Interviewer: The target is a pyridoxamine 5'-phosphate oxidase N-terminal domain-containing protein from Planctomycetia.

Target sequence: MDSQVGQELVRLIRDHRTASLGTVLDGHPLVTLILFNPKLDLSGFDIHISRLAQHTKALAQNPKAALMIAQPDNHTRNPQTLARLSIQGYAEPIHPDGPAYEEARESYLQRFPQSAVNFDLGDFFLVRIHPASARLITGFGKIYDLSAEDMTSLARQTHGLE

Starting minibinder: SLVPILENIIFTLQEFGEGLPKDSLRTIIRVLLRHGVKLPGIEMKDVDKEEVLSVYTIKELVEILEARHAVEVPKDEAERKLN

The two are predicted to dock like this:
């Protein structure tokens, strides 16, 4: 709706390369730190995970996932005012033989070139988290409840992540 | 820069090393040699030999990589970051 909201959303995602990944393992919430690569239109958030990781086991049991991306606390303001985005969605593996794999890999490696070796390891694979809904809290204290369509519309309006 | 590559590999070995498939560990060794990291007792011509995976434990390999990492970071930055 508001071009300022889209700019805040895109900036928060662009400027922060890690998220808290929420998954469910054996019926309990599990939160882990993860690197992520957003699609330009924010229709997906790509992660590159090992079959050995707890969150990978969790996603195999239950594909529901959450991502939380937050402005770091630099101790100059009330931490309740930190900008943050909480996403709920669903994980989908990106198969290496599928049509989306090479573009996703190349895009991920543009953001994280140091991860190139992990793409050569057979126990690592790409997963795309598809947003279903999100809550954005801006640094100015405003709260926005966003649908997946709202996120893609705002990304299109602001011309995405570059 | 070699620094983020070393950091990524060190993390991968520390987190998953004991569970890594042999082919994955061999690939890591090949990548390290390709980037000019010396691994005493291992040369590129020998990477495909079975005994290459017996030269170092995961802990020993990490120690070699941490030593190389310290050389690659500027000394004043390395001292601030390692202390």
């Amino acid at each position: 709706m508001d071009s300022q909201v889209g700019q805040e959303l895109v900036r928060l995602i662009r400027d922060h390369r890690t998220a808290s990944l929420g998954t469910v393992l054996d019926g309990h919430p599990l939160v882990t730190l993860i690197l992520f690569n957003p699609k330009l239109d924010l229709s997906g958030f790509d992660i590159h995970i090992s079959r050995l990781a707890q969150h990978t086991k969790a996603l195999a049991q239950n594909p529901k996932a959450a991502l939380m991306i937050a402005q770091p606390d630099n101790h100059t303001r009330n931490p309740q005012t930190l900008a943050r985005l909480s996403i709920q969605g669903y994980a989908e593996p990106i198969h290496p033989d599928g049509p989306a794999y090479e573009e996703a890999r190349e895009s991920y490696l543009q953001r994280f070139p140091q991860s190139a070796v992990n793409f050569d390891l057979g126990d690592f694979f790409l997963v795309r988290i598809h947003p279903a809904s999100a809550r954005l809290i801006t640094g100015f204290g405003k709260i926005y409840d966003l649908s997946a369509e709202d996120m893609t519309s705002l990304a299109r309006q602001t011309h995405g992540l570059e | 820069s070699l620094v983020p590559i070393l950091e990524n590999i060190i993390f991968t070995l520390q987190e998953f090393g004991e569970g890594l498939p042999k082919d994955s560990l061999r690939t890591i060794i090949r990548v390290l040699l390709r980037h000019g990291v010396k691994l005493p007792g291992i040369e590129m011509k020998d990477v495909d030999k079975e005994e290459v995976l017996s030269v170092y434990t995961i802990k020993e390999l990490v120690e070699i990589l941490e030593a190389r990492h310290a050389v690659e970071v500027p000394k004043d930055e390395a001292e601030r970051k390692l202390n």

Designer: Nothing here is measured in a lab; every structure and outcome is a computer prediction.

Interviewer: The first mutant is I5N. In the binder's first helix, I5 only grazes the target's Q114. What happens?

Designer: It is predicted to bind more weakly than the starting design. N5 brushes target Q114 and V117, so the contacts explain little. Asparagine may simply suit the helix less well.

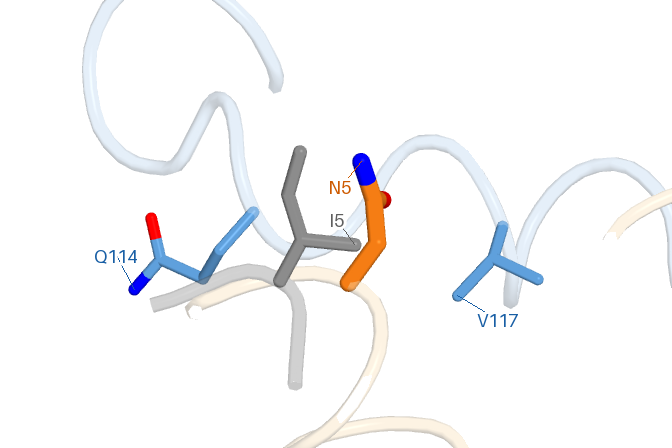
Binder substitution I5N near target Q114 and V117, with the old side chain gray, the new one orange and target residues blue. In every panel, a dashed line is a polar contact in that particular model; some don't hold up in repeat predictions, and the text doesn't count them.

Interviewer: And S24G? In the binder's second helix, S24 rests against target L121 and hydrogen-bonds to D123.

Designer: That is predicted to be neutral, so the starting design remains the running best. Glycine loses the hydrogen bond and hardly reaches L121, which suggests the serine's contacts are dispensable here.

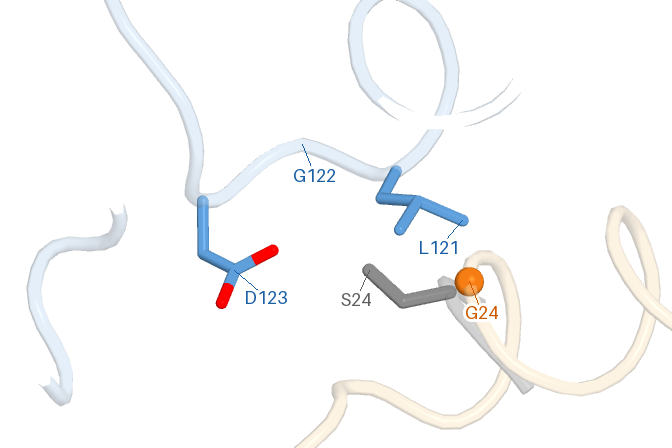
S24G beside target L121, G122 and D123.

Interviewer: What about S24Q, replacing that same serine next to target L121 and D123?

Designer: It is strongly disfavored by the calculation, which finds no reliable way to seat the binder. Since glycine is tolerated, the likely problem is too little room for a long side chain.

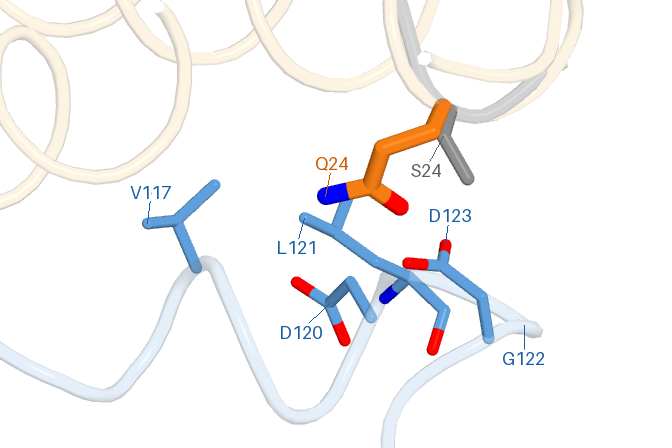
S24Q laid onto the earlier design's pose, with target V117, D120, L121, G122 and D123.

Interviewer: How does I5V fare, at the isoleucine that skims target Q114?

Designer: It is predicted to be harmless but brings no gain, so I5 stays. Valine skims Q114 too. Taken with I5N, this hints that being nonpolar matters more here than exact size.

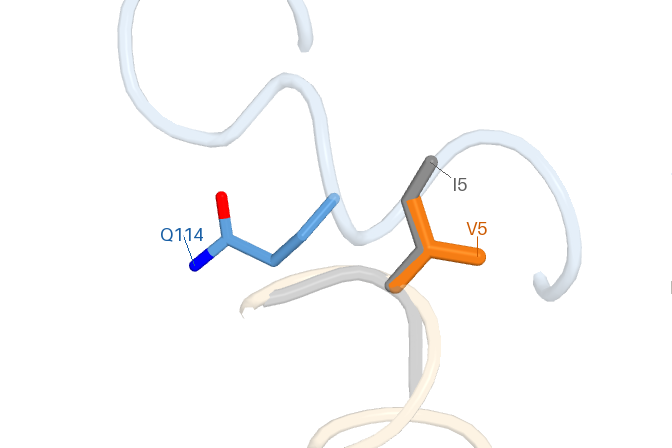
I5V near target Q114.

Interviewer: Take T12I. The binder's T12, in the first helix, hydrogen-bonds to target N118 and leans on F124.

Designer: This mutant is predicted to bind more tightly and becomes the running best. I12 gives up the hydrogen bond and settles against target L121, while binder I9 eases away from V117. Covering an exposed leucine with a hydrophobic side chain is probably worth more than the lost polar contact.

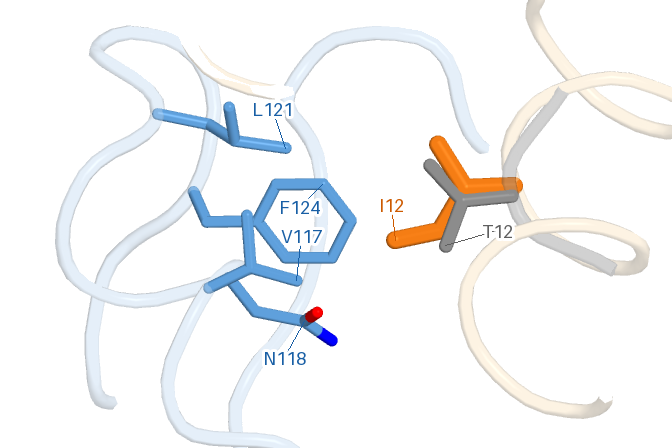
T12I among target V117, N118, L121 and F124.

Interviewer: On that background, N8R. One turn earlier in the helix, binder N8 lies against target Q114 and hydrogen-bonds to both its backbone and N118.

Designer: It scores far below the running best, with no trustworthy bound arrangement. Asparagine's short amide can donate and accept hydrogen bonds at close range. Arginine is much longer and its side chain only donates, so it probably cannot bridge the same partners.

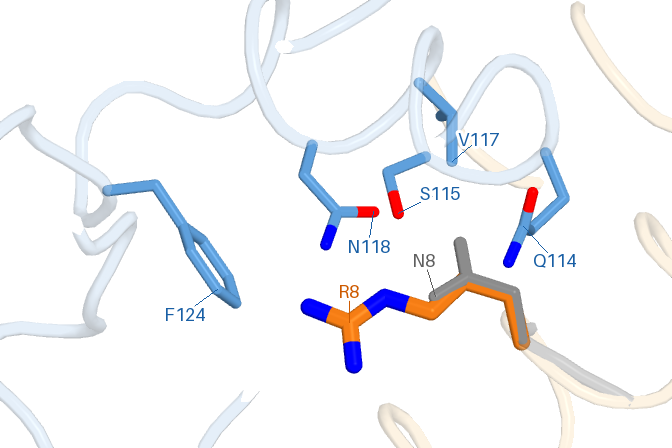
N8R laid onto the earlier design's pose, with target Q114, S115, V117, N118 and F124.

Interviewer: What about V3I/N8S? Binder V3 has no lasting target contact, and N8 is that bridge between Q114 and N118.

Designer: The pair is predicted to be highly deleterious. I3 stays clear of the target. S8 keeps the bond to the Q114 backbone but loses both the packing there and the bond to N118, and binder I9 returns to V117. I suspect serine is too short, though the two substitutions are not separated.

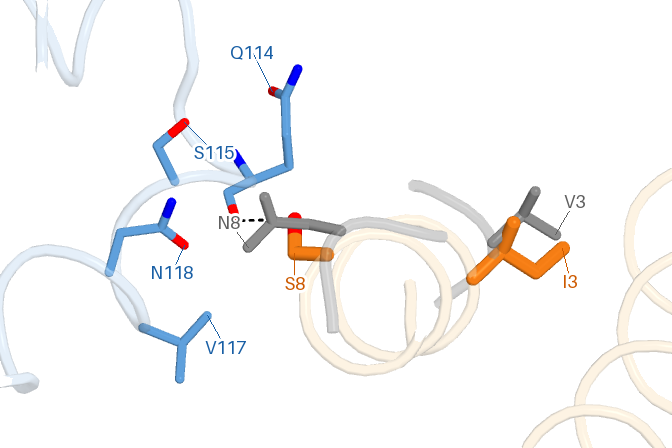
V3I/N8S, with target Q114, S115, V117 and N118.

Interviewer: Now F16L. Further along the binder's first helix, F16 nestles among target S50, L52, A53 and F124.

Designer: The calculation disfavors it. L16 keeps L52 and F124 but no longer reaches S50 or A53. This patch seems to need the breadth of an aromatic ring, which leucine cannot match.

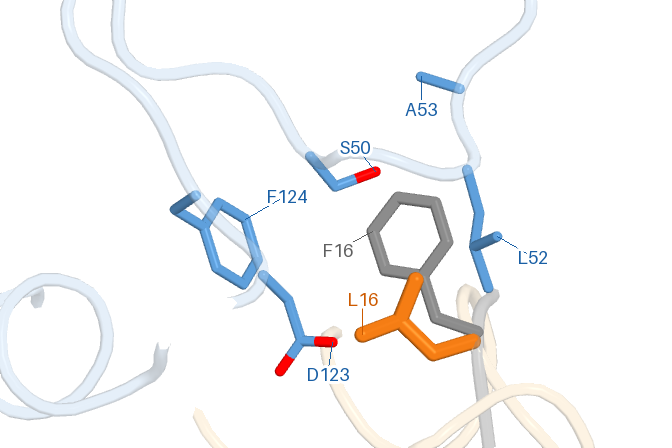
F16L with target S50, L52, A53, D123 and F124.

Interviewer: And I12N, replacing the isoleucine that sits on target L121?

Designer: It is predicted to be harmful. Like the original threonine, N12 hydrogen-bonds to N118 and touches F124. Elsewhere, binder P4 leaves Q114, N8 loses its bond to the Q114 backbone, and I28 comes off L121. Both polar residues score below isoleucine, which supports the idea that covering L121 matters more than bonding to N118.

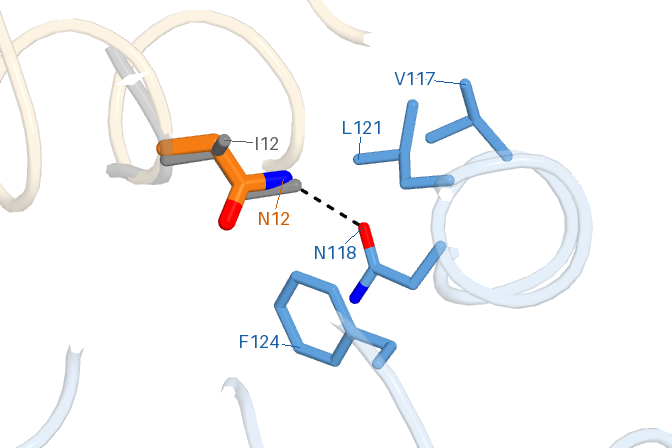
I12N among target V117, N118, L121 and F124.

Interviewer: What does P21S do? P21, in the loop between the binder's first two helices, rests on target D123.

Designer: It scores about level with the running best and is not kept. S21 makes only glancing contact with D123, so neither proline's rigidity nor its packing appears essential.

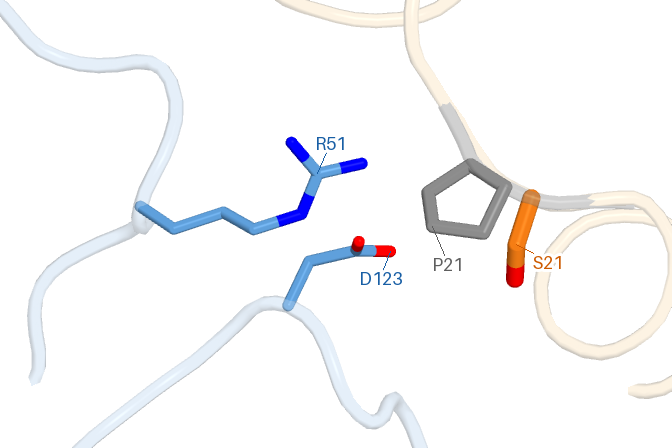
P21S near target R51 and D123.

Interviewer: Then R34E/H69R, in the binder's second and fourth helices. Neither original residue touches the target consistently.

Designer: Together they are predicted to be beneficial, and both join T12I in the running best. Neither new residue has a steady target contact, and binder F16 even loses its contact with F124, so the interface does not explain the gain. The altered charges might affect the binder's own fold, but neither substitution can be credited alone.

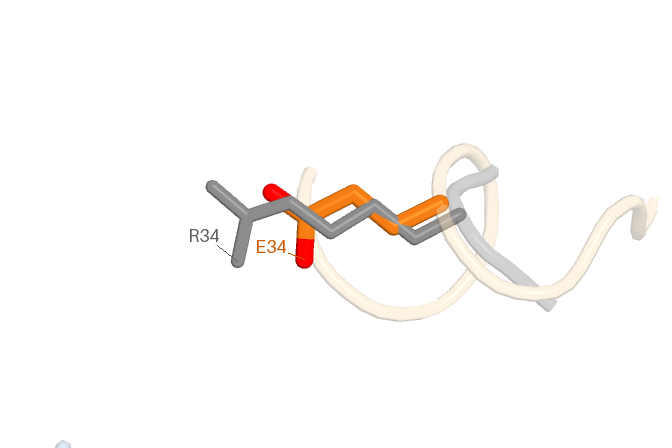
R34E, with no target residue close enough to be drawn.

Interviewer: How about I12L/S24W? Binder I12 and S24 both touch target L121, and S24 also bonds to D123.

Designer: That mutant is predicted to bind far more weakly. L12 shifts to F124, and W24 spreads over L52, L121 and F124 without the D123 bond. Binder P21 picks up L52, but F16 loses S50 and A53, and I28 loses L121. Tryptophan plausibly crowds its neighbors out of place, in keeping with S24Q, though I12L may contribute.

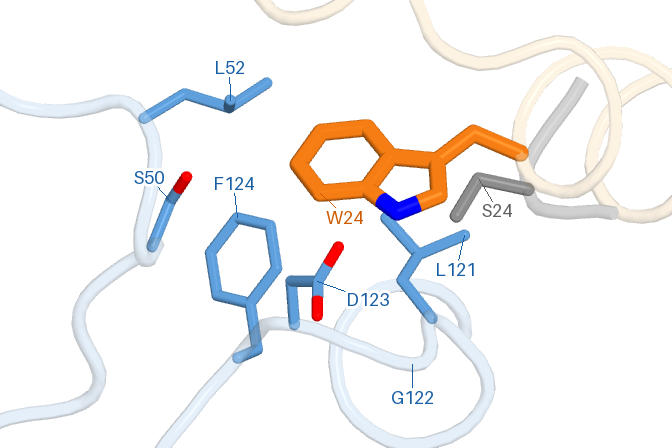
S24W with target S50, L52, L121, G122, D123 and F124.

Interviewer: Consider N8Y/I9F. Binder N8 holds its hydrogen bonds to target Q114 and N118, while I9 just brushes V117.

Designer: The calculation heavily disfavors it and yields no dependable complex. Losing the asparagine's bonds would fit the other mutants at position 8, but two neighboring rings could also be too bulky, and I cannot apportion the effect.

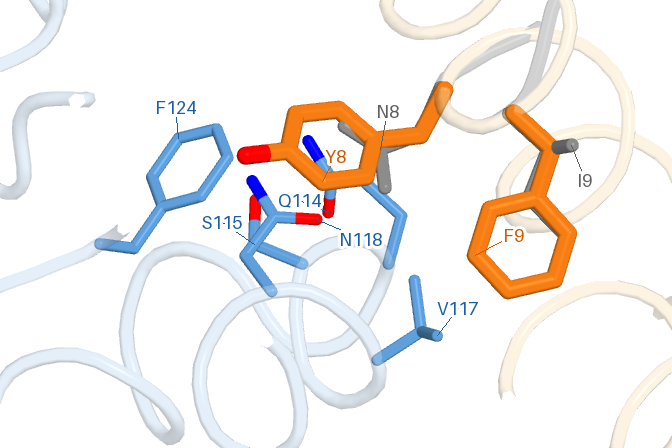
N8Y/I9F laid onto the earlier design's pose, with target Q114, S115, V117, N118 and F124.

Interviewer: And P21L, at the loop proline that lies against target D123?

Designer: It is predicted to be helpful and is carried forward. L21 contacts target R51, G122 and D123, and its backbone hydrogen-bonds to D123. The backbone of binder G19 gains a bond to R51, and both I12 and F16 now meet F124. Replacing proline frees a backbone NH, but serine does that without benefit, so leucine's larger nonpolar surface probably helps seat the loop.

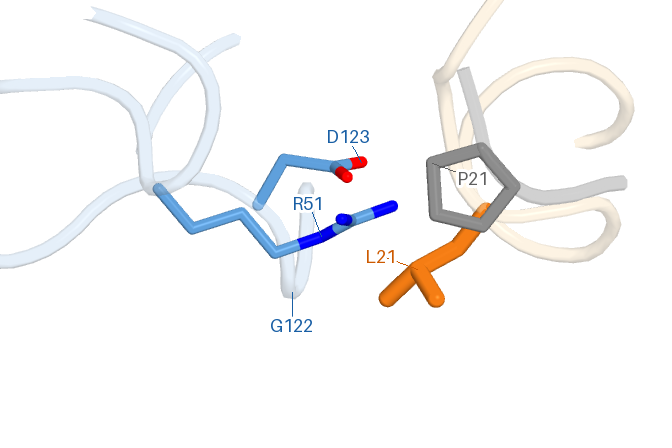
P21L against target R51, G122 and D123.

Interviewer: What about L21F/S24A? Binder L21 has the contacts you just described, and S24 now touches target L121 and bonds to both D123 and the G122 backbone.

Designer: It scores far below the running best. F21 touches the same three residues but loses the backbone bond to D123, and A24 keeps only the L121 contact. The ring may displace the loop, or the serine's bonds may matter more now than when glycine was tolerated. The pair cannot distinguish these possibilities.

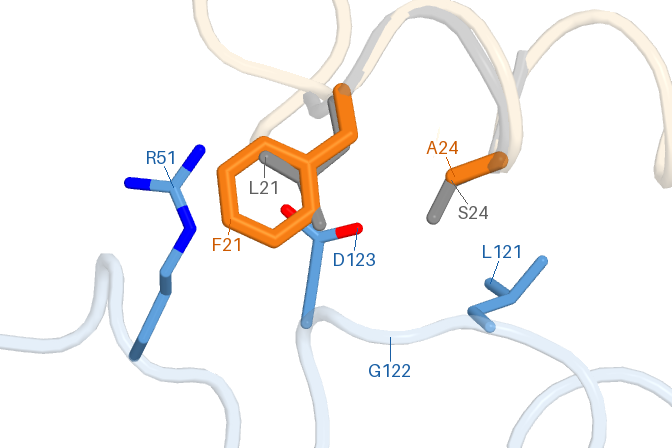
L21F/S24A with target R51, L121, G122 and D123.

Interviewer: Which design comes out best overall?

Designer: The one carrying T12I/P21L/R34E/H69R. It is predicted to bind far more tightly than the starting design, with a confidently modelled interface.

Final sequence: SLVPILENIIFILQEFGEGLLKDSLRTIIRVLLEHGVKLPGIEMKDVDKEEVLSVYTIKELVEILEARRAVEVPKDEAERKLN

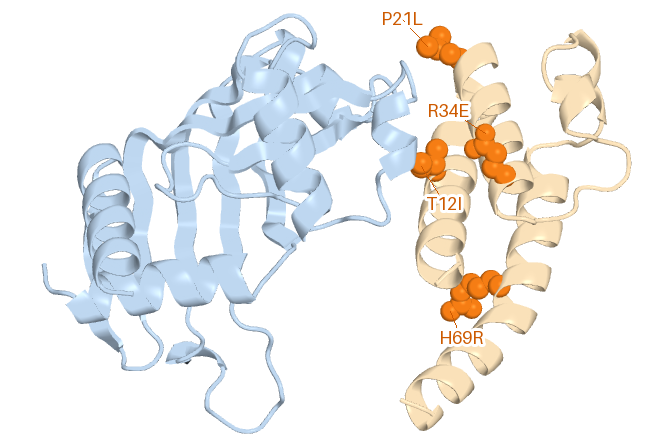
The whole final complex, with the target pale blue, the binder pale orange and side chains that differ from the start as orange spheres.

Interviewer: So what does this target want from a binder?

Designer: The predictions favor three features along the binder's first helix: asparagine at 8 to bridge target Q114 and N118, hydrophobic isoleucine at 12 against L121 and F124, and phenylalanine at 16 spanning S50, L52, A53 and F124. In the loop they favor leucine at 21, beside target R51, G122 and D123, with backbone hydrogen bonds on either side of that contact. Position 24 should stay small, with serine the safest choice. Binder T27, I28 and V31 complete the cover over target L121 and V117, though none is varied here.

The predictions argue against replacing N8, putting asparagine at 5 or a polar residue at 12, shrinking F16, or adding bulk at 24. Phenylalanine at 21 is also suspect, although it appears only alongside another substitution.